# Reading a Helical Interface on a Firefly Glutathione Transferase, One Edit at a Time

The target is the GST N-terminal domain-containing protein from the firefly Photinus pyralis. Glutathione transferases are enzymes best known for attaching glutathione to other molecules.

Target sequence: MVLKLYSLDTSPPVRAVYLTAEILGLQLERIHMSLMNEDQLRPEFVKLNPQHTVPTLDDDGKIIWDSHAIMIYLVTKYSKDRSLYPEDPFTRAVIHQKQHFDSGLAFPAFIRIVVSFRNR

The binder is a small protein of 67 residues that folds into three helices.

Starting binder sequence: GLEGSLAYVIDYSYPDILAFIALFNYYEENGLLDEISDEIIEQFEEFLKNFPVKEAAEEYKKLKEEN

Backbone model:
């Protein structure tokens, strides 16, 4: 059984999935997606993920995108250690708070910097 | 606890990136972006390529054991 991750090593959301898998002892087959070559727009990938984003997980035909959804999925399905995503309401709220900060603030700021460096 | 949860894992995927964002914003606000050399940009890109995932996972495991 092989977990496939459509990925790009320099992407912070992809790194979060890499780290989660490593903590769990899961092996990922990394399928490199060159955004420069527009790999994410190829029809065969768009069929899997209509948003054409990385990371995208393929777990035996179950396709999941958004790094935060992937992280929770992997921990919920594969972790014997409940402390990674515990039932405690406060801890869960903080996990989601950090996930929303990442998506809404940190990653957009990171992309603005990357675009700025490319335009030099 | 919080340190052993997914919240901690998220923090490790962005080592120092938030500090770099703040520094970049400071340079931008003060008209200093032309002062950022191509060498600094290359160092930033090399830092992005070399994410030490195994070392980060080992550090995470140590923190869980220490509780």
């Amino acid at each position: 059984m092989v977990l496939k991750l459509y990925s790009l090593d320099t992407s912070p959301p992809v790194r979060a999935v890499y780290l989660t898998a490593e903590i769990l002892g899961l092996q990922l087959e990394r399928i490199h997606m060159s955004l420069m070559n527009e790999d994410q727009l190829r029809p065969e990938f768009v069929k899997l993920n209509p948003q054409h984003t990385v990371p995208t997980l393929d777990d035996d035909g179950k396709i999941i995108w958004d790094s935060h959804a992937i992280m929770i999925y992997l921990v919920t399905k594969y972790s014997k250690d409940r402390s990674l995503y515990p039932e405690d309401p406060f801890t869960r709220a903080v996990i989601h708070q950090k996930q929303h900060f990442d998506s809404g603030l940190a990653f957009p700021a990171f992309i603005r910097i990357v675009v700025s460096f490319r335009n030099r | 606890g919080l340190e052993g949860s997914l919240a901690y894992v998220i923090d490790y995927s962005y080592p120092d990136i938030l500090a770099f964002i703040a520094l970049f914003n400071y340079y931008e606000e003060n008209g200093l972006l032309d002062e950022i050399s191509d060498e600094i940009i290359e160092q930033f890109e090399e830092f992005l390529k070399n994410f030490p995932v195994k070392e980060a996972a080992e550090e995470y495991k140590k923190l869980k054991e220490e509780n």

The chemical problem is a mixed surface. The target offers a greasy strip, with F110, I113, V114 and F117 along one helix, but charged residues surround it: R15, K98, R112 and R120 are positive, while E22, D81 and D102 are negative. A binder has to cover the grease without stranding a charge on it. In the starting model, binder helix 1 does much of this work, and helices 2 and 3 extend the contact on either side.

All structures and outcomes here are a prediction model's reading of the interface, not laboratory measurements. Whether any of these designs really binds is unknown.

Each mutant below is compared with the parent sequence, meaning the best design so far.

## 1. F20I

The edit F20I, in binder helix 1, leaves predicted binding unchanged, so the parent sequence stays as it is. F20 rests against target residues I113 and F117; I20 keeps I113 and loses F117. Isoleucine is smaller but still greasy, which probably suits this nonpolar spot well enough.

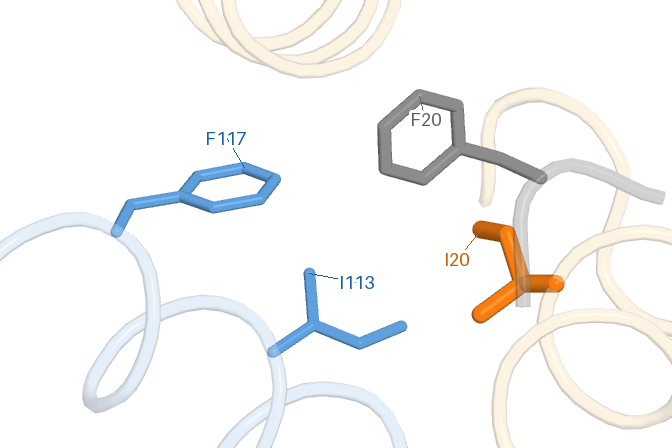
Close-up of F20I near target residues I113 and F117, with the old side chain in gray, the new one in orange and the target's residues in blue. The close-ups each come from a single predicted structure, whose polar contacts are dashed; the description keeps to bonds found in a majority of the models.

## 2. E28A

In helix 1, E28A is predicted to be tolerated: the mutant ranks level with the parent sequence, which is kept. E28 forms a salt bridge with the target's R112, and A28 makes no lasting contact with the target. The likely inference is that this ion pair adds little to the modelled interface.

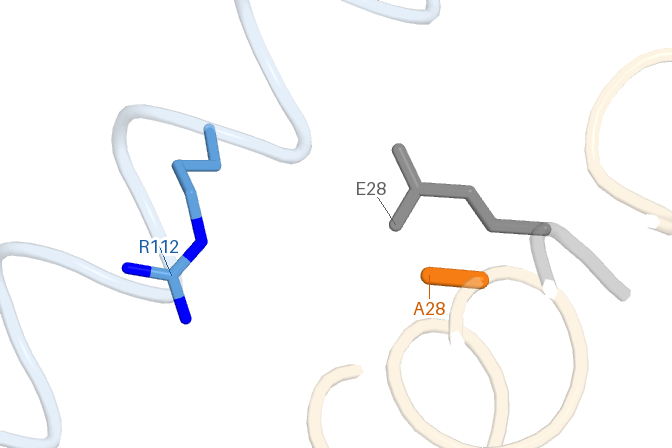
Close-up of E28A beside target residue R112.

## 3. L18T

The calculation neither favors nor disfavors L18T, another helix 1 edit, and the parent sequence carries on unaltered. L18 only grazes the target's F101 and A106, while T18 has no steady partner. With so little contact to lose, a smaller and more polar side chain plausibly costs nothing.

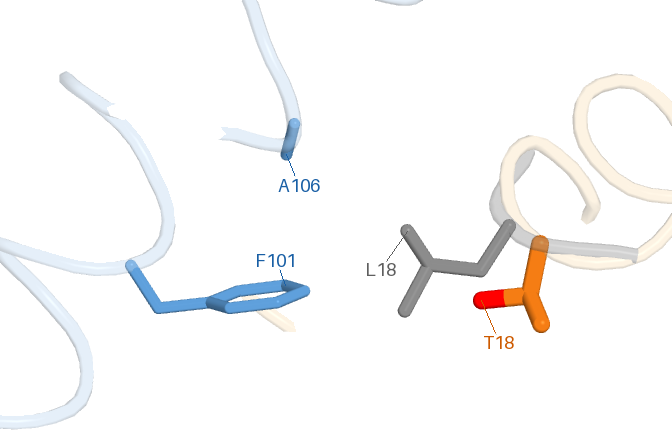
Close-up of L18T near target residues F101 and A106.

## 4. I10A

Predicted binding is unchanged by I10A, and the edit is not carried forward. From helix 1, I10 lies against the target's Q99; the much smaller A10 merely skims K98 and D102. Nearby, binder Y14 also loses its hydrogen bond to target D102. Neither loss shifts the ranking, which suggests that neither contact matters much here.

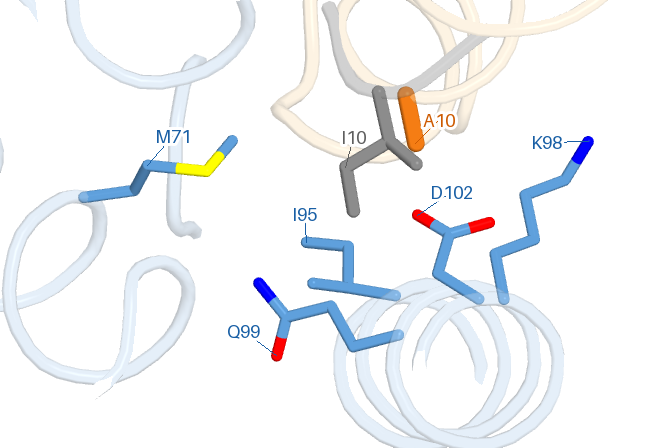
Close-up of I10A with target residues M71, I95, K98, Q99 and D102.

## 5. F24R

F24R is disfavored by the calculation, and the parent sequence is retained. F24, in helix 1, sits against I113, S116 and F117 on the target. With R24 the model no longer settles on a trustworthy arrangement of the two proteins, so the mutant's contacts cannot be read. A likely reason is that arginine brings a positive charge to a largely greasy patch.

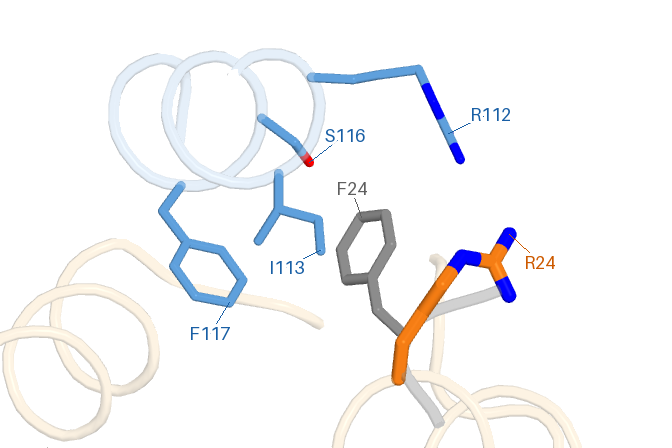
Close-up of F24R, with the mutant laid onto the earlier design's pose, near target residues R112, I113, S116 and F117.

## 6. E28Q

A second edit at position 28, E28Q, is also predicted to be tolerated, with no change in rank and no change to the parent sequence. Glutamine removes the negative charge, and the salt bridge with target R112 goes with it; Q28 finds no steady replacement. Binder N25 loses its hydrogen bond to R112 as well. Together with E28A, this suggests that the charge at position 28 is dispensable in the model.

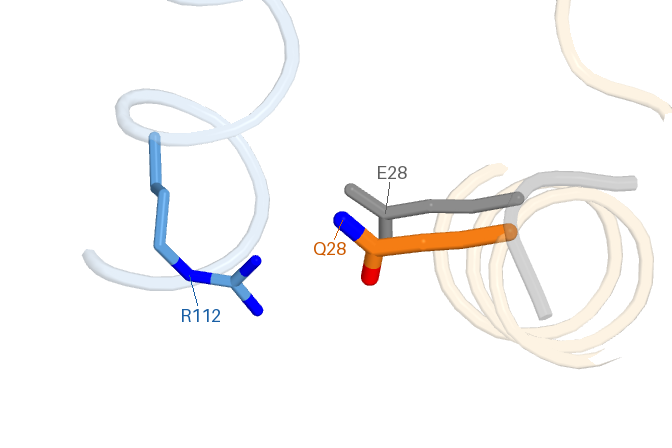
Close-up of E28Q beside target residue R112.

## 7. L48K

For L48K, in helix 2, predicted binding holds steady and the parent sequence remains. L48 rests on the target's T10 and F110, and its backbone hydrogen-bonds to R15. K48 gives up both side-chain contacts but keeps the backbone bond, which does not depend on the side chain's identity. That may soften the change, though the contacts do not fully explain why losing F110 costs nothing.

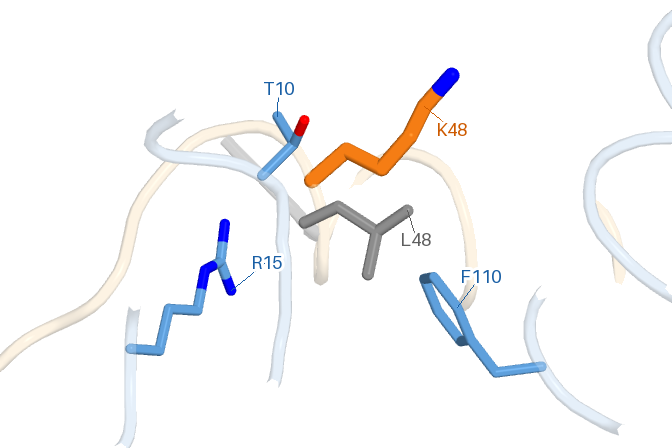
Close-up of L48K near target residues T10, R15 and F110.

## 8. I17V

The helix 1 edit I17V is tolerated in the calculation, level with the parent sequence, which is not updated. Both I17 and V17 rest against target F110. Valine is one carbon shorter but equally nonpolar, so the local chemistry is probably almost the same.

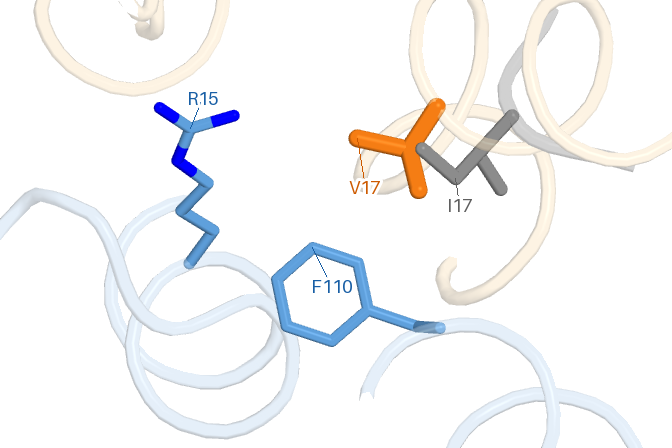
Close-up of I17V near target residues R15 and F110.

## 9. S13H

S13H, in helix 1, is predicted to be advantageous, a plain gain, and H13 joins the parent sequence. S13 touches the target's R15 and A16; H13 keeps A16 but not R15. Elsewhere, binder D11 now lies against K98 and F44 against V114, while N25 loses its hydrogen bond to R112. Histidine's larger ring may cover more of the surface, but these mixed contacts do not clearly account for the improvement.

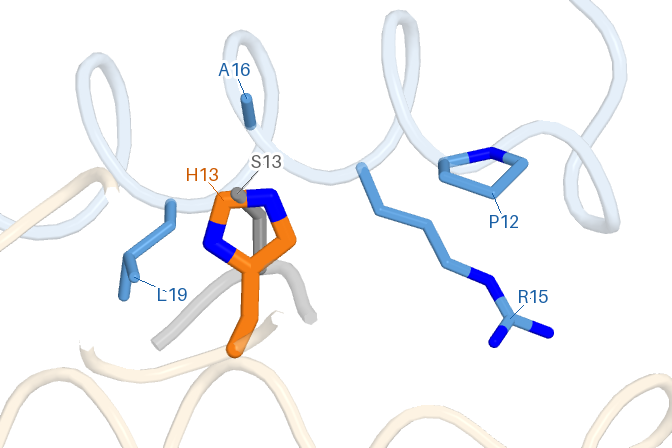
Close-up of S13H with target residues P12, R15, A16 and L19.

## 10. F51E

In the loop before helix 3, F51E reduces predicted binding, and the parent sequence, now with H13, stands. F51 sits against the target's R15. Although glutamate's charge is opposite to arginine's, E51 forms no steady contact with R15 or anything else on the target. Binder L48 and K49 pick up contacts with R15, yet the mutant still ranks lower. The lost aromatic contact is a plausible cause.

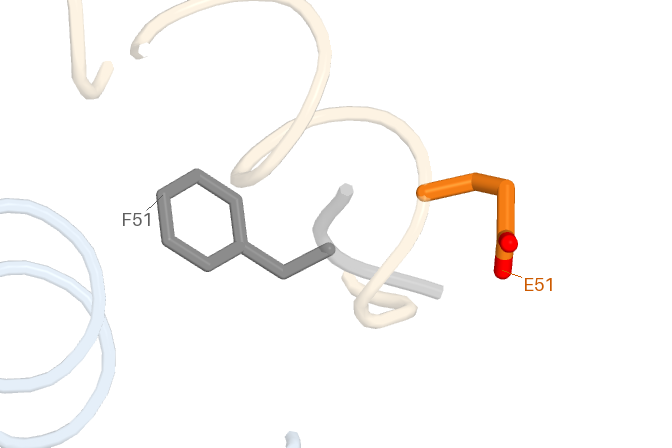
Close-up of F51E, with the old binder laid onto the new pose and no target residue close enough to be drawn.

## 11. L33Q

L33Q, in the loop between helices 1 and 2, leaves predicted binding where it was, and L33 is kept. L33 has only a glancing contact with target R120, and Q33 has none that lasts. The side chain is probably too far out for its polarity to matter much. Small contact changes appear elsewhere, in helix 1, without a net effect.

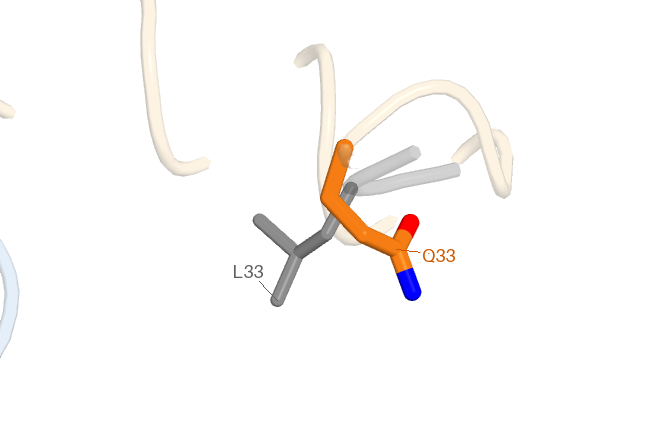
Close-up of L33Q, where no target residue is close enough to be drawn.

## 12. I17V

The edit I17V returns, this time beside H13, and is again predicted to be tolerated; the parent sequence keeps I17. In this setting I17 touches both P12 and F110 of the target, and V17 holds only F110. The retained greasy contact probably matters more than the lost one.

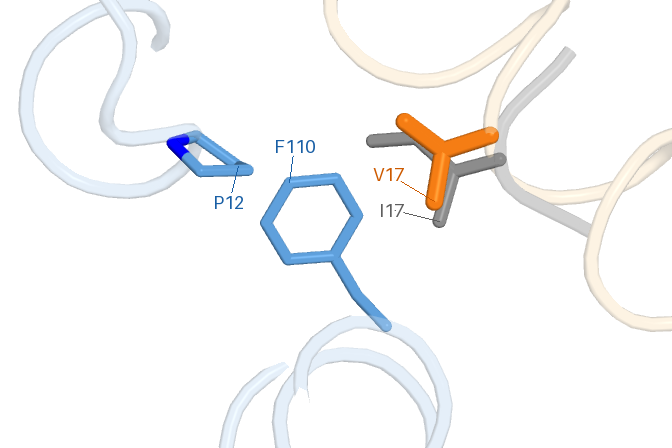
Close-up of I17V in the parent carrying H13, near target residues P12 and F110.

## 13. Y60E

Y60E, in helix 3, is strongly disfavored by the calculation, a large drop, and is not carried forward. Y60 rests against I23 and L84, two greasy target residues. With E60 the model gives no dependable placement of the binder, so there are no new contacts to interpret. A negative charge facing two nonpolar side chains is the likely problem.

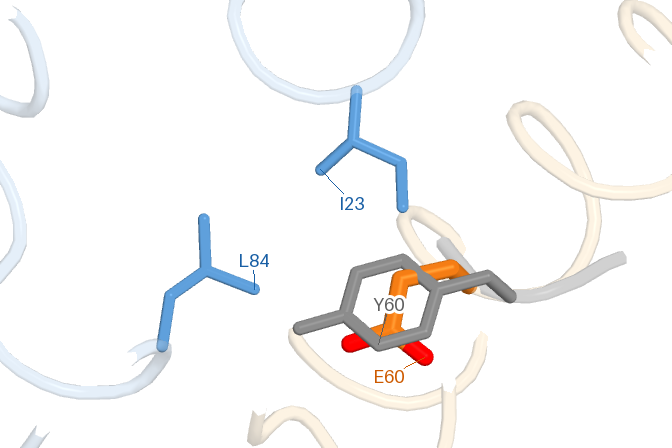
Close-up of Y60E near target residues I23 and L84.

## 14. F20M

At position 20 again, F20M produces no change in predicted binding, and the parent sequence is left alone. In this parent, F20 makes only slight contact with the target's I113, and M20 does the same. As with F20I, one nonpolar side chain appears able to stand in for another.

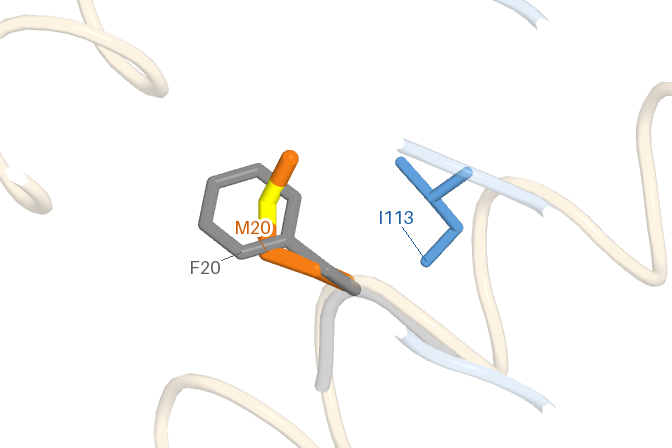
Close-up of F20M near target residue I113.

## 15. Y14L

Predicted binding is greatly improved by Y14L, in helix 1, and L14 enters the parent sequence alongside H13. Y14 touches the target's P12 and D102 and hydrogen-bonds to D102. L14 gives up that bond and the P12 contact, keeps D102, and gains F101. A fair inference is that a compact, greasy side chain suits the spot beside F101 better than a polar-tipped ring. The hydrogen bond was also lost in I10A without penalty.

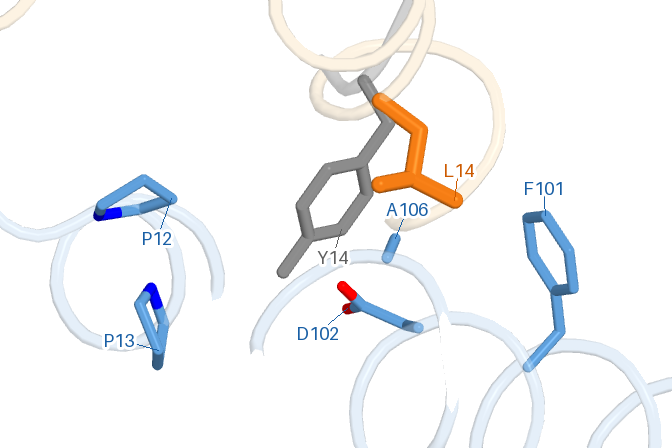
Close-up of Y14L with target residues P12, P13, F101, D102 and A106.

## 16. E45F

E45F, in helix 2, is favored by the calculation, a plain improvement, and F45 is added to the parent sequence. E45 merely brushes the target's T10, whereas F45 rests on T10, V114, F117 and R118. The likely reason is that a large aromatic ring covers greasy surface that a charged glutamate cannot.

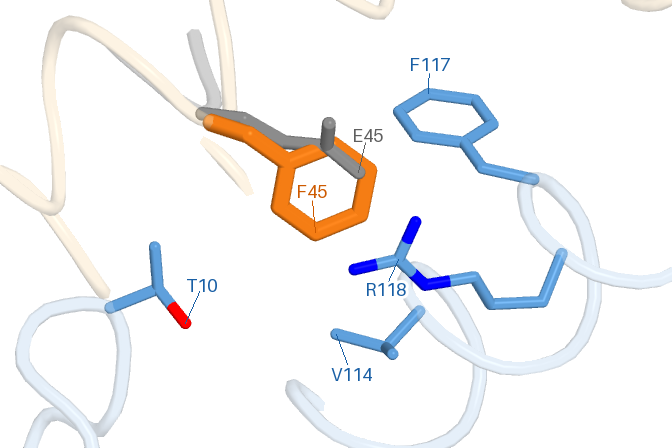
Close-up of E45F with target residues T10, V114, F117 and R118.

## The best design

The overall best is the last parent sequence, S13H + Y14L + E45F, which is predicted to be far better than the starting design.

Final binder sequence: GLEGSLAYVIDYHLPDILAFIALFNYYEENGLLDEISDEIIEQFFEFLKNFPVKEAAEEYKKLKEEN

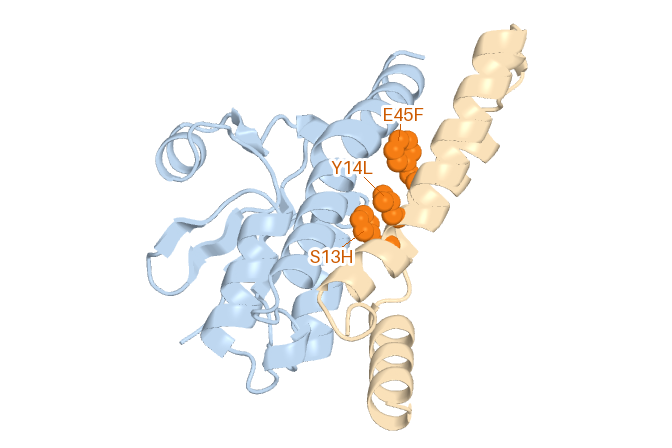
The whole final complex, with the target in pale blue, the binder in pale orange, and the side chains that differ from the start shown as orange spheres.

## What this target wants from a binder

The predictions favor greasy side chains over the target's nonpolar strip. Binder position 24 calls for an aromatic such as phenylalanine, and arginine there is damaging. Position 45 gains from phenylalanine, which reaches V114 and F117. Position 60 keeps tyrosine against I23 and L84, and glutamate there is the costliest edit seen.

Around the target's R15 and D102, leucine is preferred to tyrosine at position 14, and histidine to serine at position 13, though the reason for the histidine gain stays unclear. Position 51 favors phenylalanine; glutamate fails to pair with R15.

Other positions are forgiving. Position 17 accepts valine, and position 20 accepts isoleucine or methionine, though only nonpolar replacements were tried at either. Positions 10, 18, 33 and 48 each tolerate the one replacement tested, and position 28 tolerates losing its charge. These edits were tried singly, so their combined effect is unknown.

What to avoid is a charge facing grease at positions 24 and 60, and the assumption that every visible salt bridge or hydrogen bond earns its place.